Q: A lysine on a helix stands at the centre of the site where this nanobody sits on its target, a PepSY domain-containing protein from Hyphomicrobiaceae. Here are both chains, each numbered straight along its own sequence rather than by an antibody scheme.
Target: MPDARAQAPLQVTAAQASEDETPADIIAVQIRKQGYECTNPKSAKRDPEASKPDLPVWILTCENATYRVRLVGNMADHVEKL
Starting nanobody: QVQLQESGGGLVQAGGSLRLSCAVSGSLSSIDDVGWYRQAPGKQREFVASIDSGGSTQYRDSVKGRFTISRDNAKNTVYLQMNSLKPEDTAVYYCNADKPIRSERNDFDYYWGQGTQVTVSS

This is the structural model for those sequences.
């Protein structure tokens, strides 16, 4: 379970949040704003079958549930509990 | 502590316009993202629009081209201009403000306003 995004020393001041902000963490915040429960987000992986060049779709895995999330920028445009 | 107060909701006929305001107590410049969400009865709250501290905007695809979000840091206010309103836009609209994700305590991830009702009659 490495933090593969790696804590880079050069980014301590500006990017310290980026190493604590995995894609799963970012997406989990967005779906929680819409009332979906996500306990301890574990992973977020692109769904290559559902994604299109302009419509990235992620599979977010939480301890309590799994979601398919379409993003516009960093915002969750559509959320589907799987 | 940040507090958000929405205003500008109301009843409007389809095709009409409304402008929502979100007044932010404290400094809006210390807030990363401000956004609008809406919730119709019996439905989940859904994202509508957001604007970050640099002015970059995002929109739910069903409102893109009809709604415009803007940010006035000098007035500590975020606006949502809603044009070409449809009955399906009927909902309570909530303002939301984010701090950077590093703020994981009680006062950290986001703040909500009380909501303002928008009703679009056909």
């Amino acid at each position: 379970m490495p933090d593969a995004r790696a804590q880079a020393p050069l980014q301590v001041t500006a990017a310290q949040a980026s190493e604590d902000e995995t894609p799963a963490d970012i997406i989990a915040v967005q779906i929680r704003k819409q009332g979906y429960e996500c306990t301890n987000p574990k992973s977020a992986k692109r769904d290559p079958e559902a994604s299109k060049p302009d419509l990235p779709v992620w599979i977010l895995t939480c301890e309590n549930a799994t979601y398919r999330v379409r993003l516009v920028g960093n915002m969750a445009d559509h959320v589907e509990k799987l | 502590q940040v507090q958000l107060q929405e205003s500008g909701g109301g009843l409007v006929q389809a095709g009409g316009s409304l402008r929502l305001s979100c007044a932010v107590s404290g400094s809006l410049s210390s807030i990363d993202d401000v956004g609008w969400y809406r919730q119709a009865p019996g439905k989940q709250r859904e994202f509508v629009a957001s604007i970050d501290s640099g002015g970059s905007t995002q929109y739910r695809d069903s409102v893109k081209g009809r709604f415009t979000i803007s940010r006035d840091n000098a007035k500590n206010t975020v606006y949502l201009q809603m044009n070409s309103l449809k009955p399906e836009d009927t909902a309570v609209y909530y303002c939301n403000a984010d701090k950077p994700i590093r703020s994981e305590r009680n006062d950290f991830d986001y703040y909500w306003g009380q909501g303002t009702q928008v009703t679009v009659s056909s």
What surrounds that lysine, and what else holds the complex together?

A: The lysine is the target's K33. In the model, the binder's D98, in CDR3, forms a salt bridge with it, and N96, also in CDR3, hydrogen-bonds to it. Around them lie Y110 of CDR3 and the framework residues Y37 and W112. Nearby, framework residues Q44 and R45 rest on the target's Y36 and Q34. At the other end, S50 and Q58 of CDR2 and F47 of the framework lie against M75, a strand residue. R60 reaches the backbone of D77 with its side chain, while D61 bonds to D77 through its own backbone. Every effect on binding described here comes from a structure prediction model, not from a laboratory test.

Q: Take the starting design as the parent. What does S50T/D98Y do, with one change in CDR2 and one in CDR3?

A: The modelled interaction gets much weaker, so the starting design remains the parent. S50 lies against the target's M75, and D98 pairs its negative charge with the positive K33. The model settles on no reliable placement for T50 or Y98, so there are no new contacts to compare. Tyrosine has no charge to offer K33, which probably hurts, but the two changes come together and the loss can't be divided between them.

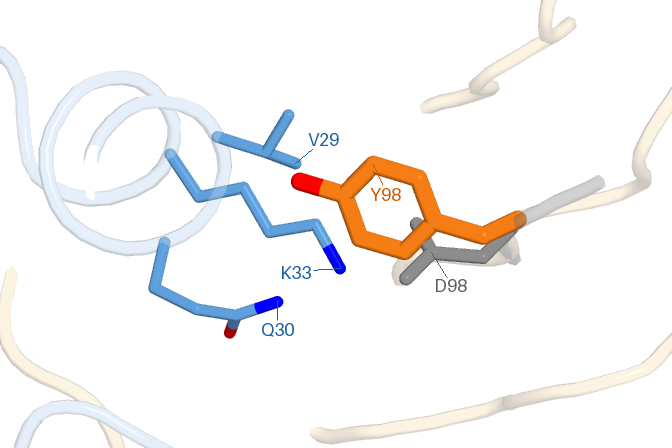
D98Y near the target's V29, Q30 and K33, with the old side chain in gray, the new one in orange and the target's residues in blue. Only one of the repeated predictions is pictured each time, with dashes for its possible hydrogen bonds; the text counts only contacts that most of the models share.

Q: Q58 sits in CDR2. What happens with Q58M?

A: This design comes out behind the parent in the prediction, and the starting design stays in place. Q58 lies along the target's G73 and M75. Methionine might seem a natural partner for another methionine, but the model gives M58 no dependable position. The contacts therefore don't explain the drop. Glutamine's polar end is what the change removes, and that may matter here.

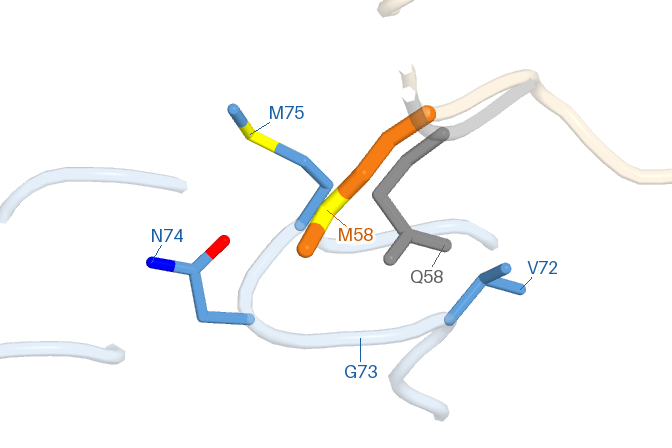
Q58M beside the target's V72, G73, N74 and M75.

Q: N106 is in CDR3. What does N106K change?

A: Predicted affinity increases, and N106K becomes the parent. The reason isn't visible in the contacts: N106 has no lasting contact with the target, and neither does K106. The binder's pose shifts as a whole, so the gain may come from somewhere other than this side chain.

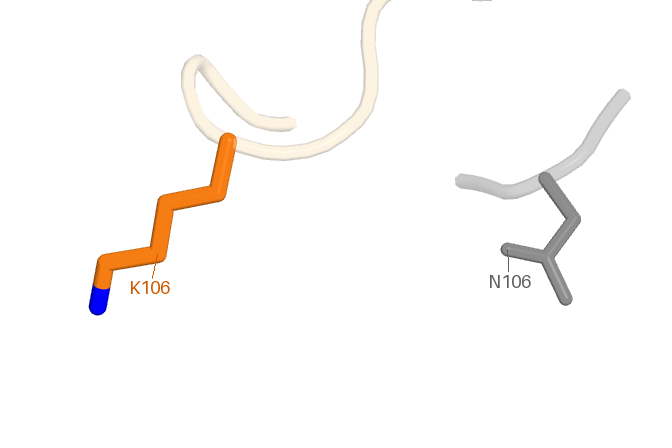
N106K, where no target residue is close enough to be drawn.

Q: On that new parent, what about S50G in CDR2?

A: It falls behind the parent in the prediction, and N106K is kept. S50 rests against the target's M75, while G50 does little more than graze it. Glycine has no side chain, so the likely cost is lost contact with the methionine.

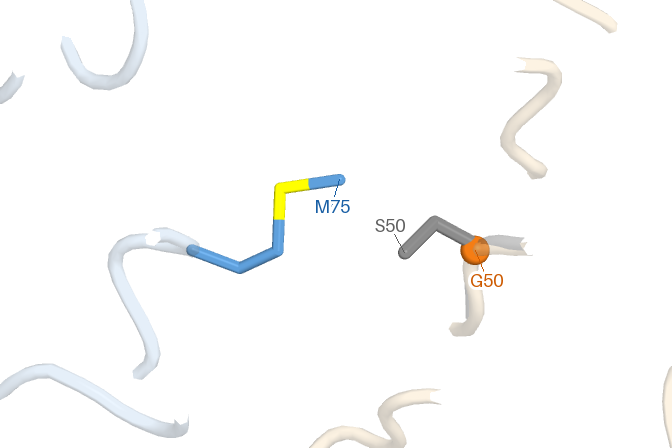
S50G facing the target's M75.

Q: And D98G, back in CDR3?

A: The modelled interaction weakens, so the parent doesn't change. D98 holds the salt bridge with the target's K33, and G98 has no stable contact at all. The pose moves, and K106 now forms a salt bridge with the target's D25. That new pairing evidently doesn't make up for the change. The simplest inference is that K33 is left without its negative partner.

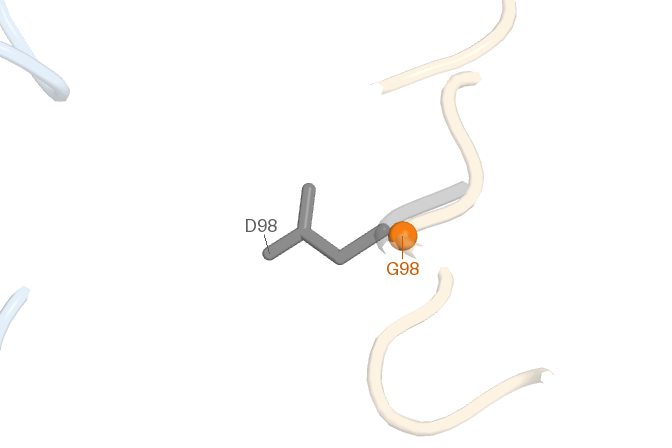
D98G, where no target residue is close enough to be drawn.

Q: Position 50 has been tried as threonine and as glycine. What does S50N do on the N106K parent?

A: Predicted affinity rises by a large margin, and this design becomes the parent. N50 still lies against the target's M75, as S50 does, so what is new appears elsewhere. As the pose shifts, Q44 hydrogen-bonds through its side chain to the backbone of the target's Q34, F47 bonds to Q34 through its own backbone, and Q58 settles against M75. Asparagine is larger than serine and still polar, and it may favor a pose in which these framework contacts can form.

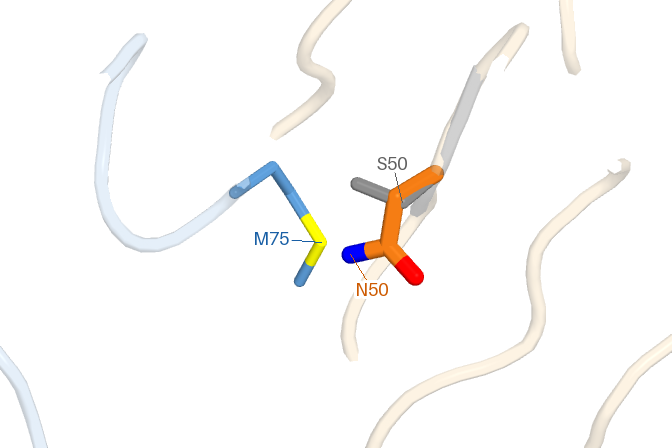
S50N next to the target's M75.

Q: With N50 and K106 now in the parent, what does N96H/F108M do, both changes being in CDR3?

A: The prediction puts it level with the parent, so it isn't carried forward. N96 both hydrogen-bonds to the target's K33 and lies against it; H96 keeps only the second contact. F108 rests on the target's V29, whereas M108 just brushes A15 in a shifted pose. These look like losses, yet the outcome hardly moves, and the contacts don't say why. Since the changes are made together, one could also be hiding the effect of the other.

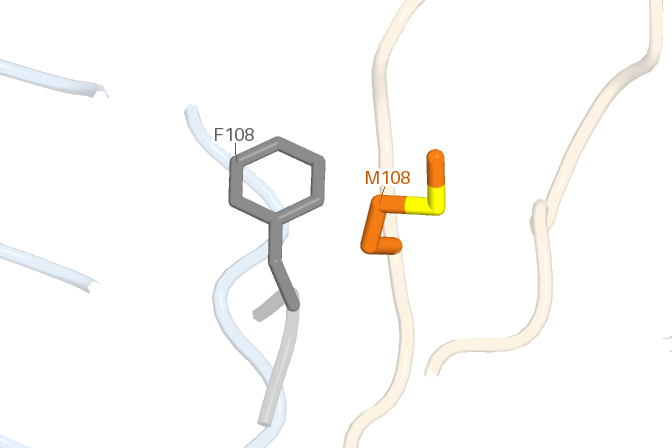
F108M, where no target residue is close enough to be drawn.

Q: What about N50S/D107I, which returns position 50 to serine and changes a CDR3 residue?

A: It comes out far behind in the prediction, and the parent stands. N50 lies against the target's M75, while D107 has no lasting contact. For S50 and I107 the model offers no trustworthy placement, so the contacts can't show what goes wrong. Nor can this design alone tell whether the serine, the isoleucine or the pair is responsible.

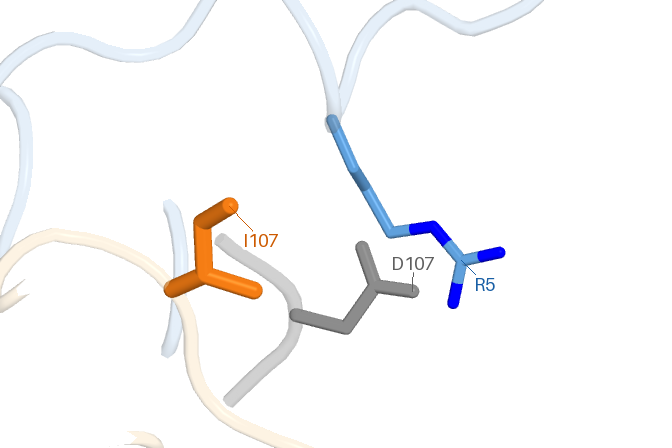
D107I near the target's R5.

Q: Y59 is in CDR2, next to Q58. Does Y59L matter?

A: Not noticeably: the modelled interaction is about as strong as before, and the parent is unchanged. Y59 only skims the target's V72, and L59 does the same, although the pose shifts. A side chain with so little contact probably has little to lose.

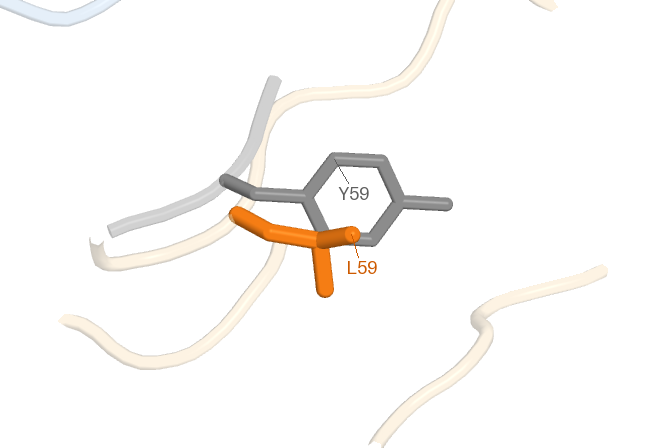
Y59L, where no target residue is close enough to be drawn.

Q: Now Y59F/Y110S, with one change in CDR2 and one in CDR3?

A: This design moves ahead of the parent in the prediction and takes its place. F59 touches the target's V72 as lightly as Y59 does. Y110 lies on V29 and K33 in the starting design but has no steady contact in this parent, and S110 makes only a light one with K33. The pose shifts, and such small differences don't account for the gain. Y59L has no clear effect on its own, but that doesn't test phenylalanine, so the credit stays with the pair.

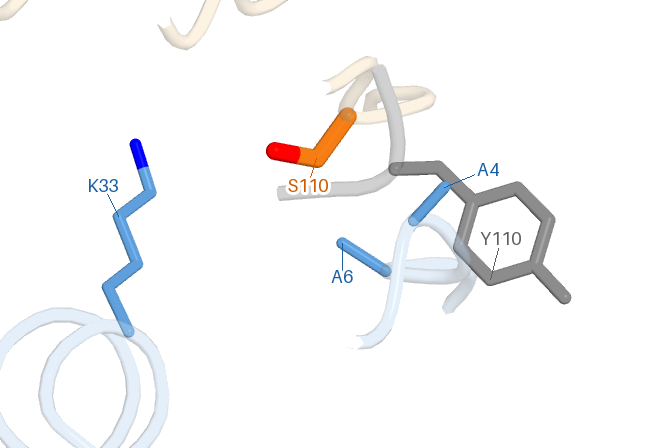
Y110S near the target's A4, A6 and K33.

Q: On this newest parent, what does N50S do by itself?

A: Predicted affinity decreases, so N50 stays. S50 keeps its contact with the target's M75, but the pose shifts and the hydrogen bonds to Q34 disappear, both the one from Q44's side chain and the one from F47's backbone. They appear when asparagine comes in and vanish when it goes. This suggests that N50 helps indirectly, by favoring the pose that allows them.

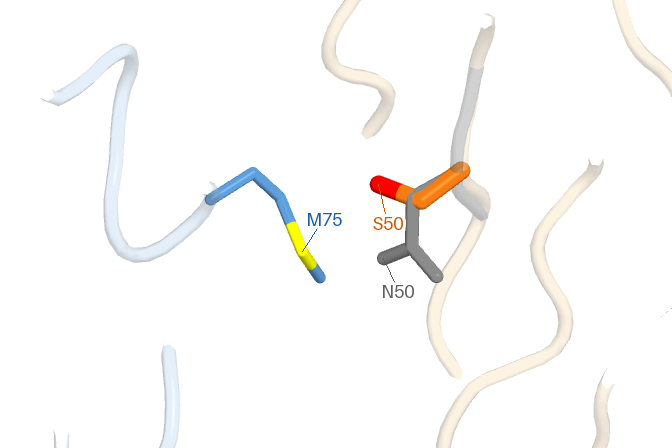
N50S beside the target's M75.

Q: Does N50T do any better, given that threonine is bulkier than serine?

A: No, the modelled interaction becomes far weaker, and the parent holds. T50 also lies against the target's M75, yet the Q44 and F47 bonds to Q34 are gone, and Q58 no longer rests on V72. Touching the methionine is evidently not enough. Threonine carries a hydroxyl and a methyl group where asparagine has an amide, and that difference may be what unsettles the pose.

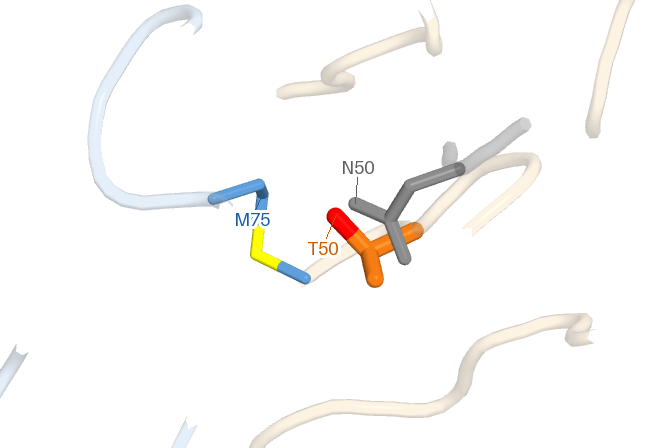
N50T against the target's M75.

Q: K106 came in early. What does K106N do now?

A: The prediction shows no real difference, and the parent keeps its lysine. That is surprising, because K106 now has plenty to lose: a side-chain hydrogen bond to the backbone of the target's D20, contact with E21 and a salt bridge with D25. N106 merely grazes Q7 and L10 in a shifted pose. The contacts don't explain the even result, though charge pairs at an exposed edge often add little, because water competes for them.

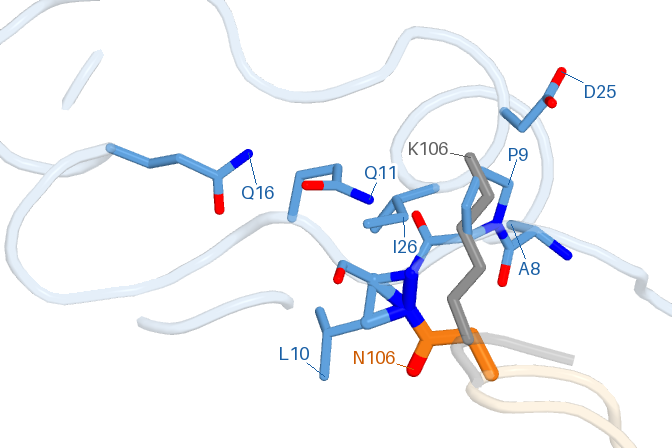
K106N among the target's A8, P9, L10, Q11, Q16, D25 and I26.

Q: N96 sits beside the key lysine. What does N96W do?

A: It drops far behind the parent in the prediction, and N96 remains. W96 spreads over the target's K33 and M75, but the hydrogen bond to K33 is lost, and so are the Q44 and F47 bonds to Q34. More surface contact doesn't rescue the design. Tryptophan is probably too large here to leave the pose undisturbed.

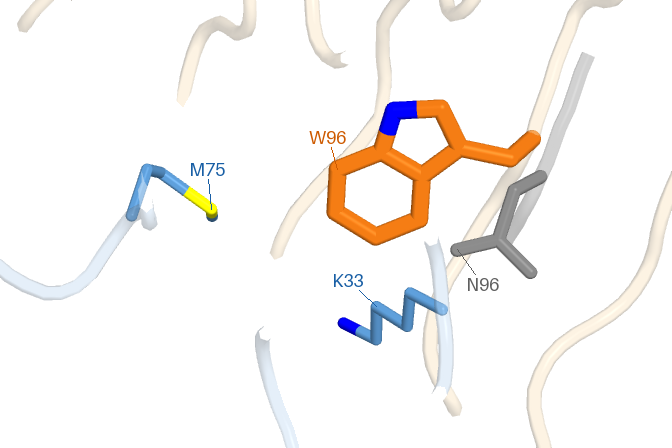
N96W near the target's K33 and M75.

Q: And Q58F/N96Y, which puts an aromatic ring in CDR2 and another in CDR3?

A: Predicted affinity again falls steeply, and the parent is kept. F58 covers V72 and G73 where Q58 covers V72 and M75. Y96 only brushes K33 and M75, without N96's hydrogen bond to K33. The Q44 and F47 bonds to Q34 go too. Added aromatic bulk seems a poor fit, but the design doesn't show which ring does the harm.

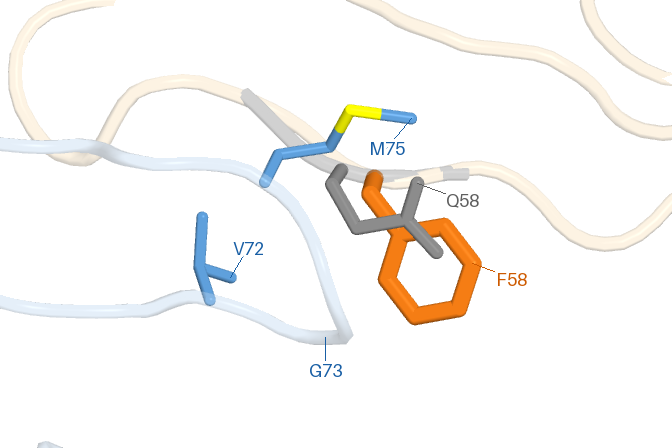
Q58F beside the target's V72, G73 and M75.

Q: What if K106 becomes greasy, as in K106L?

A: The design scarcely differs from the parent in predicted strength, so K106 stays. L106 still leans on the target's E21 but gives up the hydrogen bond to D20's backbone and the salt bridge with D25. As with K106N, losing these contacts costs nothing clear, so this position seems tolerant in this parent.

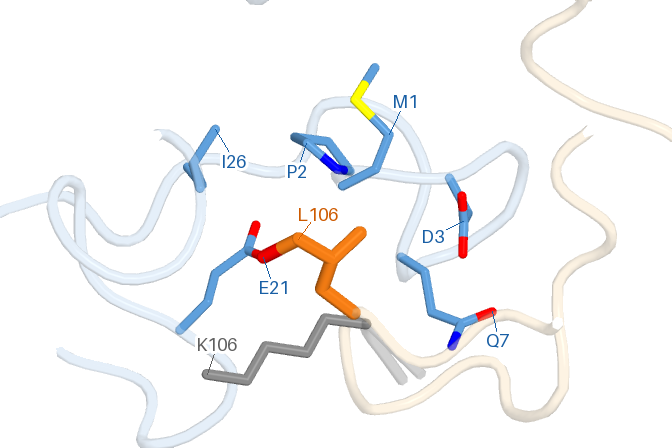
K106L near the target's M1, P2, D3, Q7, E21 and I26.

Q: Which design stands as the best, and how does it compare with the start?

A: It is the parent set by Y59F/Y110S, which also carries N106K and S50N. Its modelled interaction is far stronger than that of the starting design, and its predicted interface is a confident one.
Best design: QVQLQESGGGLVQAGGSLRLSCAVSGSLSSIDDVGWYRQAPGKQREFVANIDSGGSTQFRDSVKGRFTISRDNAKNTVYLQMNSLKPEDTAVYYCNADKPIRSERKDFDSYWGQGTQVTVSS

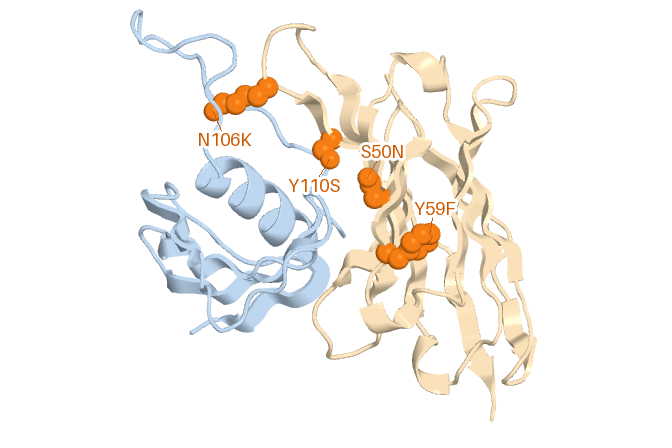
The whole complex, with the target in pale blue, the binder in pale orange and the side chains that differ from the start as orange spheres.

Q: What, then, does this target want from a binder?

A: The predictions favor a negative charge facing K33. D98 provides it, and both designs without it fall behind, although one of them also changes position 50. Beside it, N96 suits a compact polar side chain that can hydrogen-bond to K33. Tryptophan there is strongly disfavored, tyrosine fares badly in a pair, and histidine is tolerated in another pair.

Near M75, asparagine at position 50 is the clearest preference. Serine, glycine and threonine all trail in the prediction, even where they still touch the methionine. What sets asparagine apart is the accompanying set of bonds from Q44 and F47 to Q34, so a change is best judged by the pose it supports as well as by its own contacts. At position 58, glutamine is favored over methionine, and phenylalanine does poorly alongside N96Y.

Other positions give looser guidance. Lysine at 106 helps when it first appears, yet asparagine and leucine later do about as well, so its charge pairs look optional. Phenylalanine at 59 and serine at 110 help as a pair, with no telling which matters. R60 and D61, which hold D77, are never varied, so keeping them is a sensible default rather than a tested lesson. Above all, the predictions advise against removing the charge opposite K33 or trading the small polar groups around it for large aromatic ones.